The binder, an antibody Fv, covers a surface of Flavobacteriales 50S ribosomal protein L18 made up of β-strands, nearby loops and a few helical residues. All structures and effects described here are computed, not measured: each complex is predicted and then assessed at its interface.

Target sequence: MKGNNRNIRNMNIPRLSVFRSNKEIYVQIIDDINQITLISYSSIIEKKKNNKKMTKSEMSNIVGKKIAEKMLKLKIKKIFVDIKKYRYKGRIKILIEAIRKNGIKI

Starting binder: VH: QVQLQQSGAELVKPGASVKLSCKASGYTFTLYNMYWVKQRPGQGLEWIGEILLRYDKINFNEKFKSKATLTVDKSSSTAYMQLSSLTSEDSAVYYCTRRGRNEYWGQGTLVTVSA VL: DIQMTQSPASLSVSVGETVTITCRASENIRFNLAWYQQKQGKSPQLLVYAASNLADGVPSRFSGSGSGTQYSLKINSLQSEDFGSYYCQHNGPGTYTFGGGTKLEIK

In silico complex, binder last:
């Protein structure tokens, strides 16, 4: 794999991948060695389980909490965050901070 | 070269148990997932379950939770699947496979359950 | 649990024809879909992963497409070595489900 030195990462650490649309936020924890998704969660899944209305910020926080809980069940305590083209603010920041608050080292 | 060498064919009686092995070579065994697939004669593929070796986690197809037991011996780089309480429905070829960028399959082990 | 419905169950075609095999998931599987080929007497081989990416060494006459609940495998200009069985597989986190298979036979 060719990349610049800024982007070299430890493949033994799972990768958090985020997708965000105007309405939804979706997160995956990926094992790049095995090329599999270990766990995922999303605002769509949360809405199916919970009829309570939430702001997009509140939803991002809950998605972050839920994915962190799932990570801890797999004994995943550290991740690499792949922001892609997003900036570290808004719903992305809320999601990542919720993950960190719930016991995951970033 | 990555190789998955499975144990030889088994002829067993109903009600017995059998333990199948899958010996891995050519890669770092503990970094990759190993999963198992069943194929009855002339029929399709069924996923049985997997071991996420990096995470010491086993996931099962619900259908096989009470039928199959998945274990590994890390020192010999060998995965095992034990099938219990055998019936004619368990007569099949069983494959092990290693996940990753390149996917490798064992040659299959034929299990025949015969009264 | 996610169910995978694959069609057709069998297909009789001639060398040179174009074939499409479809797979329908019981819910949105978000491109977490693979296609496998199994020739008679052999282990399955991965053809396509993540719905549309060809595995190493797979000829370009194979292509995968689809999204949501509907996915397809297309074989352009069928070759004699392409006969055998084909399976889709949902490979989402923690669970894997194969489709029922499509047996591709020479006409």
């Amino acid at each position: 794999m060719k990349g610049n030195n800024r982007n070299i990462r430890n493949m033994n650490i799972p990768r958090l991948s985020v997708f965000r649309s105007n309405k939804e936020i979706y997160v995956q924890i990926i094992d790049d060695i095995n090329q599999i998704t270990l766990i995922s969660y999303s605002s769509i899944i949360e809405k199916k389980k919970n009829n309570k209305k939430m702001t997009k910020s509140e939803m991002s926080n809950i998605v972050g909490k839920k994915i962190a809980e799932k990570m801890l069940k797999l004994k995943i305590k550290k991740i690499f965050v792949d922001i892609k083209k997003y900036r570290y603010k808004g719903r992305i920041k809320i999601l990542i901070e919720a993950i960190r608050k719930n016991g995951i080292k970033i | 070269q990555v190789q998955l060498q499975q144990s030889g064919a088994e002829l067993v009686k109903p009600g017995a148990s059998v333990k199948l092995s899958c010996k891995a070579s050519g890669y770092t065994f503990t970094l990759y997932n190993m999963y198992w697939v069943k194929q009855r004669p002339g029929q399709g593929l069924e996923w049985i379950g997997e071991i996420l070796l990096r995470y010491d986690k086993i996931n099962f197809n619900e259908k096989f939770k009470s039928k199959a037991t998945l274990t590994v011996d890390k020192s010999s780089s060998t995965a095992y699947m034990q099938l219990s309480s055998l019936t004619s429905e368990d007569s099949a070829v069983y494959y092990c496979t290693r996940r990753g960028r390149n996917e490798y399959w064992g040659q299959g082990t034929l299990v025949t359950v015969s009264a | 649990d996610i169910q995978m419905t694959q069609s057709p169950a069998s297909l009789s075609v001639s060398v040179g024809e174009t074939v499409t095999i479809t797979c329908r998931a019981s819910e949105n599987i978000r491109f977490n879909l693979a296609w496998y080929q199994q020739k008679q007497g052999k282990s399955p081989q991965l053809l396509v992963y993540a719905a549309s990416n060809l595995a190493d060494g797979v000829p370009s006459r194979f292509s995968g497409s689809g999204s949501g609940t509907q996915y397809s495998l297309k074989i352009n200009s069928l070759q004699s070595e392409d006969f055998g069985s084909y399976y889709c597989q949902h490979n989402g986190p923690g669970t894997y489900t194969f489709g029922g298979g499509t047996k591709l036979e020479i006409k």

Numbering is sequential along each chain and follows no antibody scheme. Binder residues are marked VH or VL, and unmarked residues belong to the target. Each round is compared with the reference, the best design so far.

## Round 1

VH K57G/VL P93F replaces a lysine resting against L74 and a proline against T37 and I39. When introduced, the pair is predicted to impair binding and is discarded. The glycine only grazes L74, and the phenylalanine meets Y26 and S40 instead. New contacts elsewhere, including a salt bridge from VL E27 to K48, apparently fail to compensate.

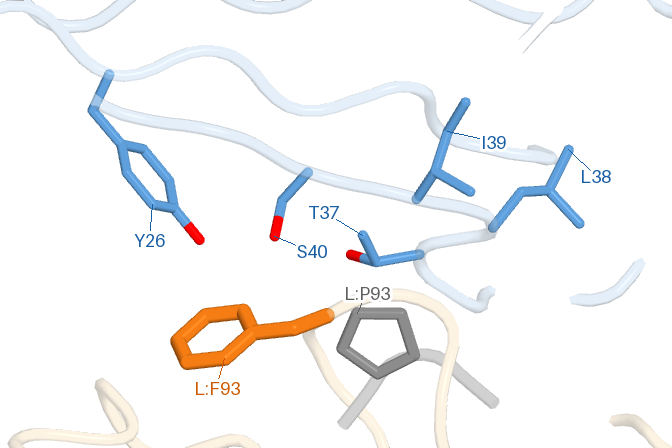
VL P93F beside target Y26, T37, I39 and S40, with the old side chain gray, the new orange and target residues blue. Throughout, dashed lines are the polar contacts of just the one model drawn; the text goes by what most predictions agree on, which may be fewer bonds.

## Round 2

VH Y55F/G100S/R101S changes a tyrosine that hydrogen-bonds to D31 and contacts L38 and I76, a glycine bonded backbone to backbone with N34, and an arginine against Q35. Put simply, the binder is predicted to stick far less tightly, and the reference stands. No reliable pose emerges, though phenylalanine necessarily lacks the hydroxyl that suits D31.

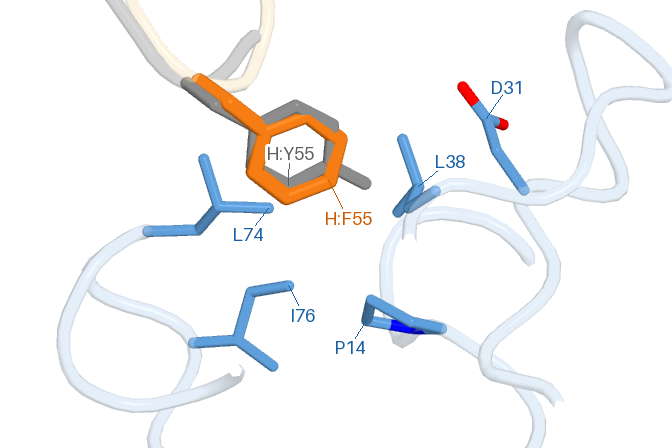
VH Y55F near target D31, L38 and I76.

## Round 3

VH R54H/VL R30A removes two arginines. The first forms a salt bridge with D31 and hydrogen-bonds to the N12 backbone, while the second lies against Y26. The pair renders the modelled binder far less potent and is dropped. Its placement is uncertain, but shorter, mostly neutral histidine is probably a poor partner for D31.

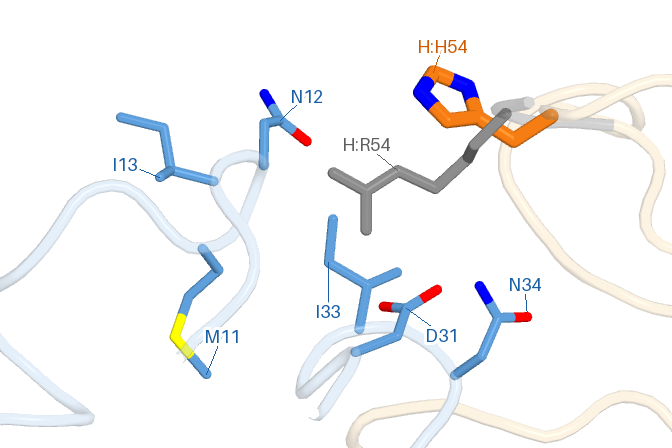
VH R54H near target N12 and D31.

## Round 4

VH Y32L/N33Y alters CDR-H1 residues that contact I33 and N34, respectively. These mutations impair predicted binding and are not kept. The leucine finds no lasting partner, while the new tyrosine hydrogen-bonds to D31 and touches N34 and I36. The binder shifts, possibly to accommodate the ring, and VH L31 loses its backbone bond to N34.

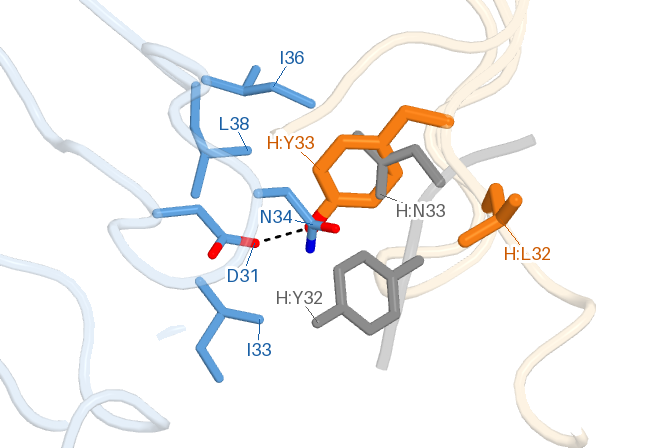
VH Y32L/N33Y near target D31, I33, N34 and I36.

## Round 5

VH K57W/R101Q exchanges the residues lying against L74 and Q35. The binder is expected to stick less tightly, so the reference stays. Tryptophan contacts L38, L74 and I76 and bonds to the L74 backbone, while glutamine still meets Q35. These contacts do not explain the decline.

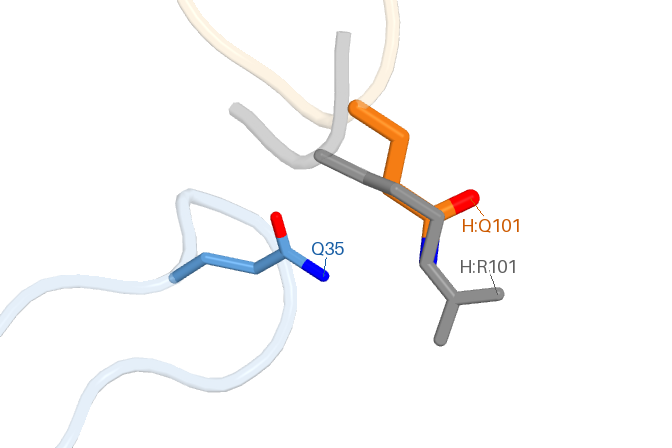
VH R101Q beside target Q35.

## Round 6

VH Y55E/R101S with VL P93R replaces the tyrosine bonded to D31, the arginine at Q35 and the proline at T37 and I39. The set renders predicted binding far weaker and is discarded. No dependable pose results, but glutamate could be repelled by D31.

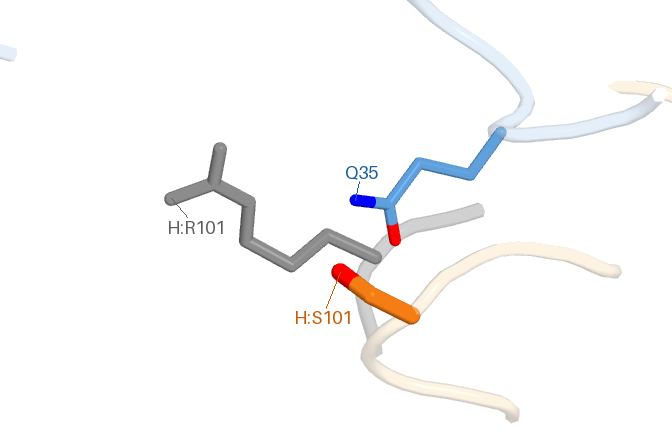
VH R101S beside target Q35, with the variant laid onto the reference pose.

## Round 7

VH N33H/G100H changes two residues whose backbones hydrogen-bond to N34. In this binder, the pair greatly impairs computed binding and is dropped. The new contacts are uncertain, although the rings may crowd the loop around N34.

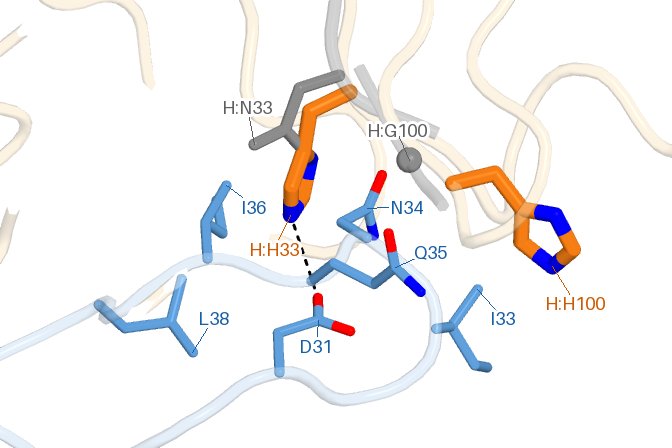
VH N33H/G100H around target N34, Q35 and I36.

## Round 8

VH L31N/Y32G replaces a leucine whose backbone bonds to N34 and the tyrosine against I33. The binder is predicted to stick about as before, and the reference is unchanged. VH N31 keeps the backbone bond, but the I33 contact disappears. VH R98 takes over from VH N33 in bonding to N34, perhaps offsetting the losses.

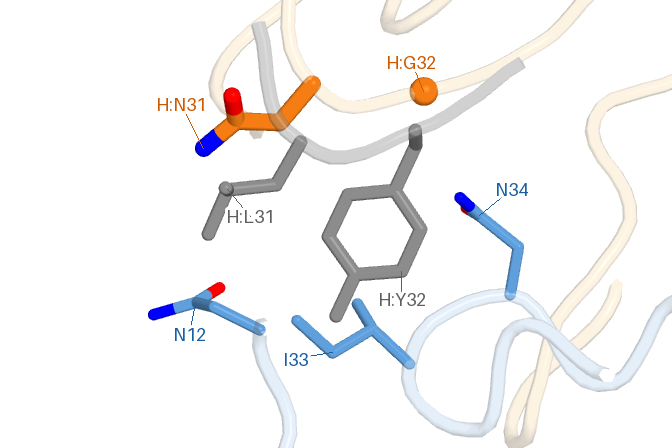
VH L31N/Y32G near target I33 and N34.

## Round 9

VH N33W/VL P93Y puts aromatics in place of the asparagine at N34 and the proline at T37 and I39. This renders the modelled binder less potent and is not kept. The complex cannot be placed reliably, but excess bulk at either site is a plausible cause.

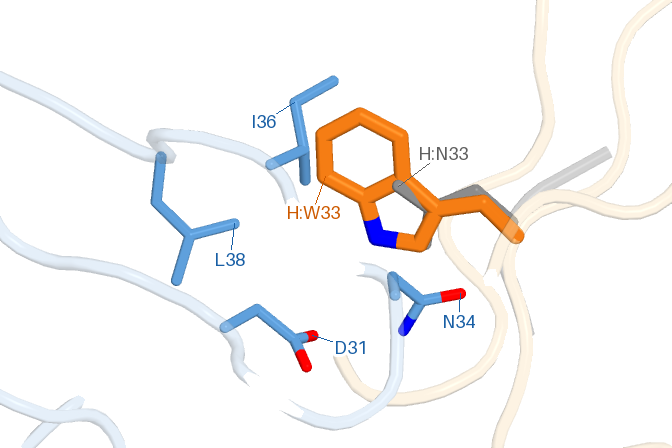
VH N33W near target D31, N34 and I36.

## Round 10

VH Y55L/R101N replaces the tyrosine spanning D31, L38 and I76 and the arginine at Q35. Once introduced, these mutations sharply impair predicted binding and are discarded. The pose is unresolved, but leucine's inability to hydrogen-bond to D31 may contribute.

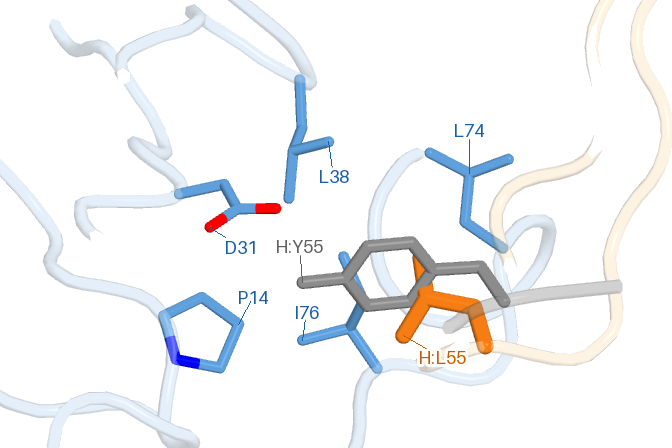
VH Y55L near target D31, L38 and I76.

## Round 11

VH R54Y/Y55W/R99N changes both partners of D31 and an arginine that skims N34 and I36. Put simply, the binder is expected to hold less tightly, and the reference stands. Without a trustworthy pose, lost charge pairing with D31 is only a possible reason.

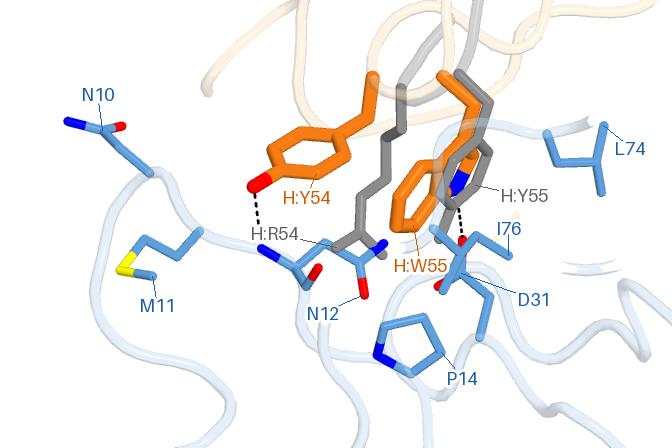
VH R54Y/Y55W near target N12, D31 and I76.

## Round 12

VH Y32R/G100V replaces the tyrosine at I33 and the glycine bonded to N34. The pair renders computed binding far weaker and is dropped. Its contacts are unclear, but branched valine may hinder the close backbone approach that glycine allows.

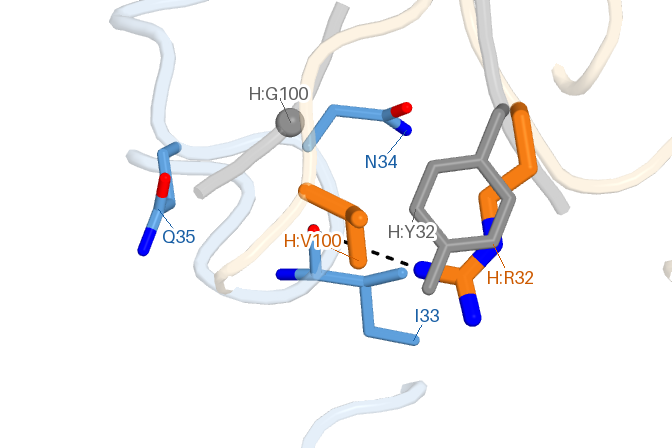
VH Y32R/G100V near target I33, N34 and Q35.

## Round 13

VH N33A/D56N trims the asparagine at N34 and neutralizes an aspartate with no stable target contact. When introduced, the pair greatly improves predicted binding and gives a new reference. Alanine keeps the backbone bond to N34, and VH N56 remains unengaged. VH Y55 gains packing against D31, and VL N32 hydrogen-bonds to T37. A better fit or less negative charge near D31 could be responsible, but neither mutation is tested alone.

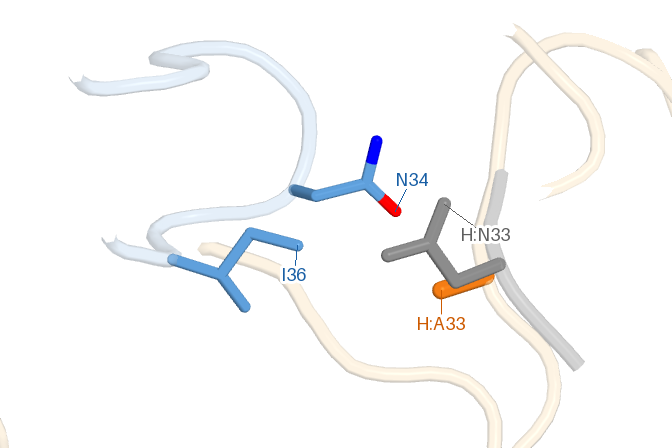
VH N33A near target N34 and I36.

## Round 14

VL R30Y/N91R replaces an arginine now against F19 and Y26 and an asparagine grazing T37. The binder is predicted to stick more tightly and becomes the reference. Tyrosine keeps both aromatic partners, while the new arginine only brushes Q35 and T37. VL F31 gains contact with F19 and VL Y49 with Q35, although VH K57 leaves L74. Better packing among the rings may contribute.

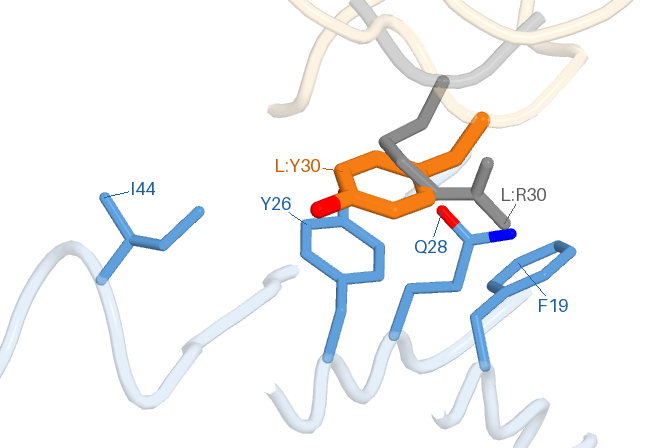
VL R30Y near target F19 and Y26.

## Round 15

VH A33N/VL Y96T restores asparagine where the backbone bonds to N34 and removes a tyrosine that skims I36. This renders the modelled binder neither clearly more nor less potent, so the reference stays. Asparagine again rests against N34, threonine has no lasting contact, and VL R91 replaces VH R99 in bonding to the Q35 backbone. VH A33 therefore seems dispensable in this setting.

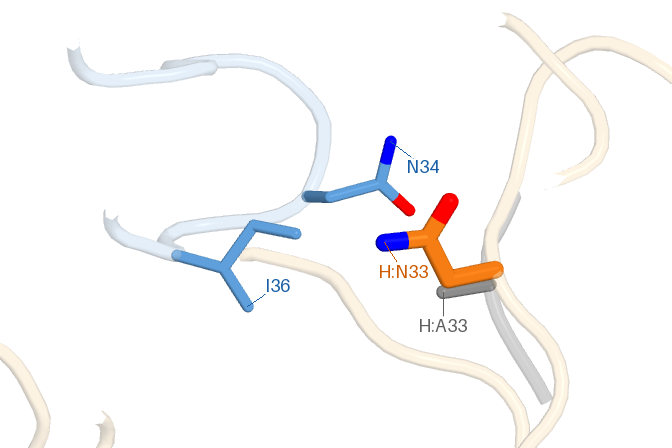
VH A33N near target N34 and I36.

## Round 16

VH R99G with VL Y30R/P93A changes an arginine that bonds to the Q35 backbone and contacts I36, the tyrosine at F19 and Y26, and the proline at T37 and I39. Together they impair predicted binding and are discarded. Alanine preserves the proline's contacts, but glycine only grazes N34. VL R30 bonds to Y26 yet leaves F19, as does VL F31, and VL N32 loses its bonds to Q28 and T37. Losses on both chains probably add up.

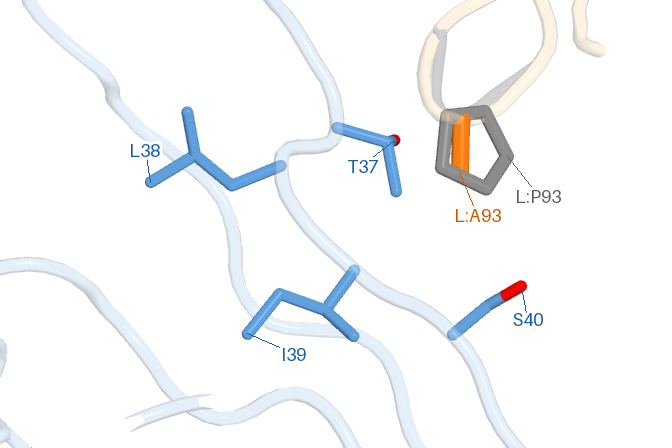
VL P93A near target T37 and I39.

## Round 17

VH I58L with VL F31N/G92L changes an isoleucine without stable target contact, the phenylalanine at F19 and a glycine grazing T37. The binder is expected to stick more tightly and becomes the reference. VL N31 still meets F19, VL L92 brushes Y26, and VH L58 stays unengaged. VH R99 gains contact with N34 and VL P93 with L38, suggesting an indirect benefit that cannot be assigned to one mutation.

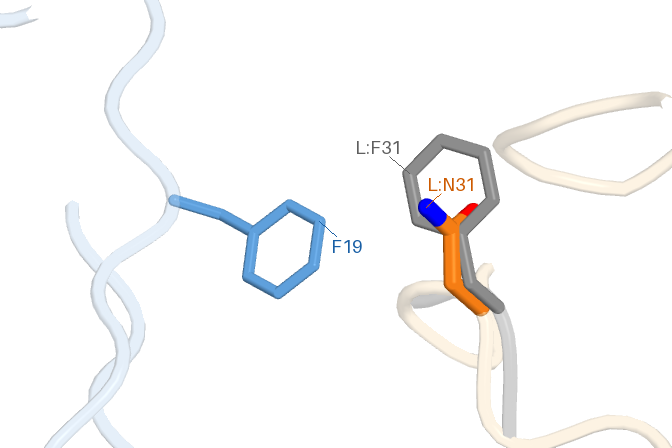
VL F31N beside target F19.

## The best design and what the target favors

The best design carries VH N33A/D56N/I58L and VL R30Y/F31N/N91R/G92L. Its interface is modelled with confidence, and its predicted binding is far better than at the start.

Final binder: VH: QVQLQQSGAELVKPGASVKLSCKASGYTFTLYAMYWVKQRPGQGLEWIGEILLRYNKLNFNEKFKSKATLTVDKSSSTAYMQLSSLTSEDSAVYYCTRRGRNEYWGQGTLVTVSA VL: DIQMTQSPASLSVSVGETVTITCRASENIYNNLAWYQQKQGKSPQLLVYAASNLADGVPSRFSGSGSGTQYSLKINSLQSEDFGSYYCQHRLPGTYTFGGGTKLEIK

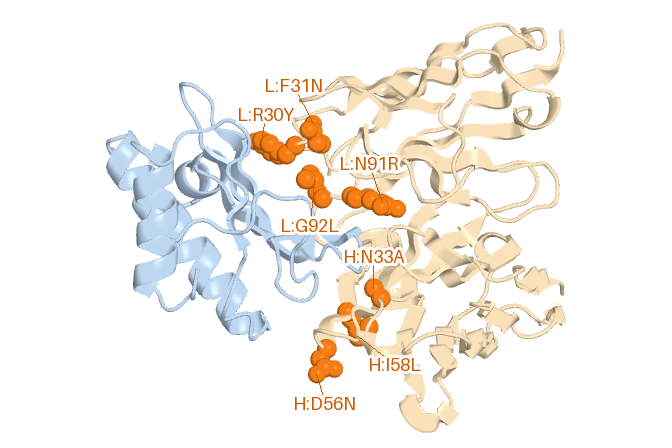
The final complex, with the target pale blue, the binder pale orange and side chains that differ from the start as orange spheres.

The predictions favor a positive side chain and a hydrogen-bonding aromatic at D31. VH R54 and VH Y55 supply these, and the tyrosine also covers L38 and I76. N34 is held by backbone bonds from VH L31, VH A33 and VH G100, a close approach that appears to suit alanine or asparagine at VH 33 and glycine at VH 100. Alongside, the long arginines VH R99 and VH R101 cover the stretch from N34 to I36.

On the strands, the favored arrangement places the aromatic VL Y30 against F19 and Y26, the polar VL N32 in hydrogen bonds with Q28 and T37, and the compact VL P93 over T37, L38 and I39. Side chains at VH 31, VH 32 and VL 31 appear more adaptable.

The predictions argue against rings at VH 33, bulky residues at VL 93, larger residues at VH 100, and replacing the D31 partners or VH R99 and VH R101. Because every round combines mutations, these preferences are inferred from patterns across variants, not from isolated effects.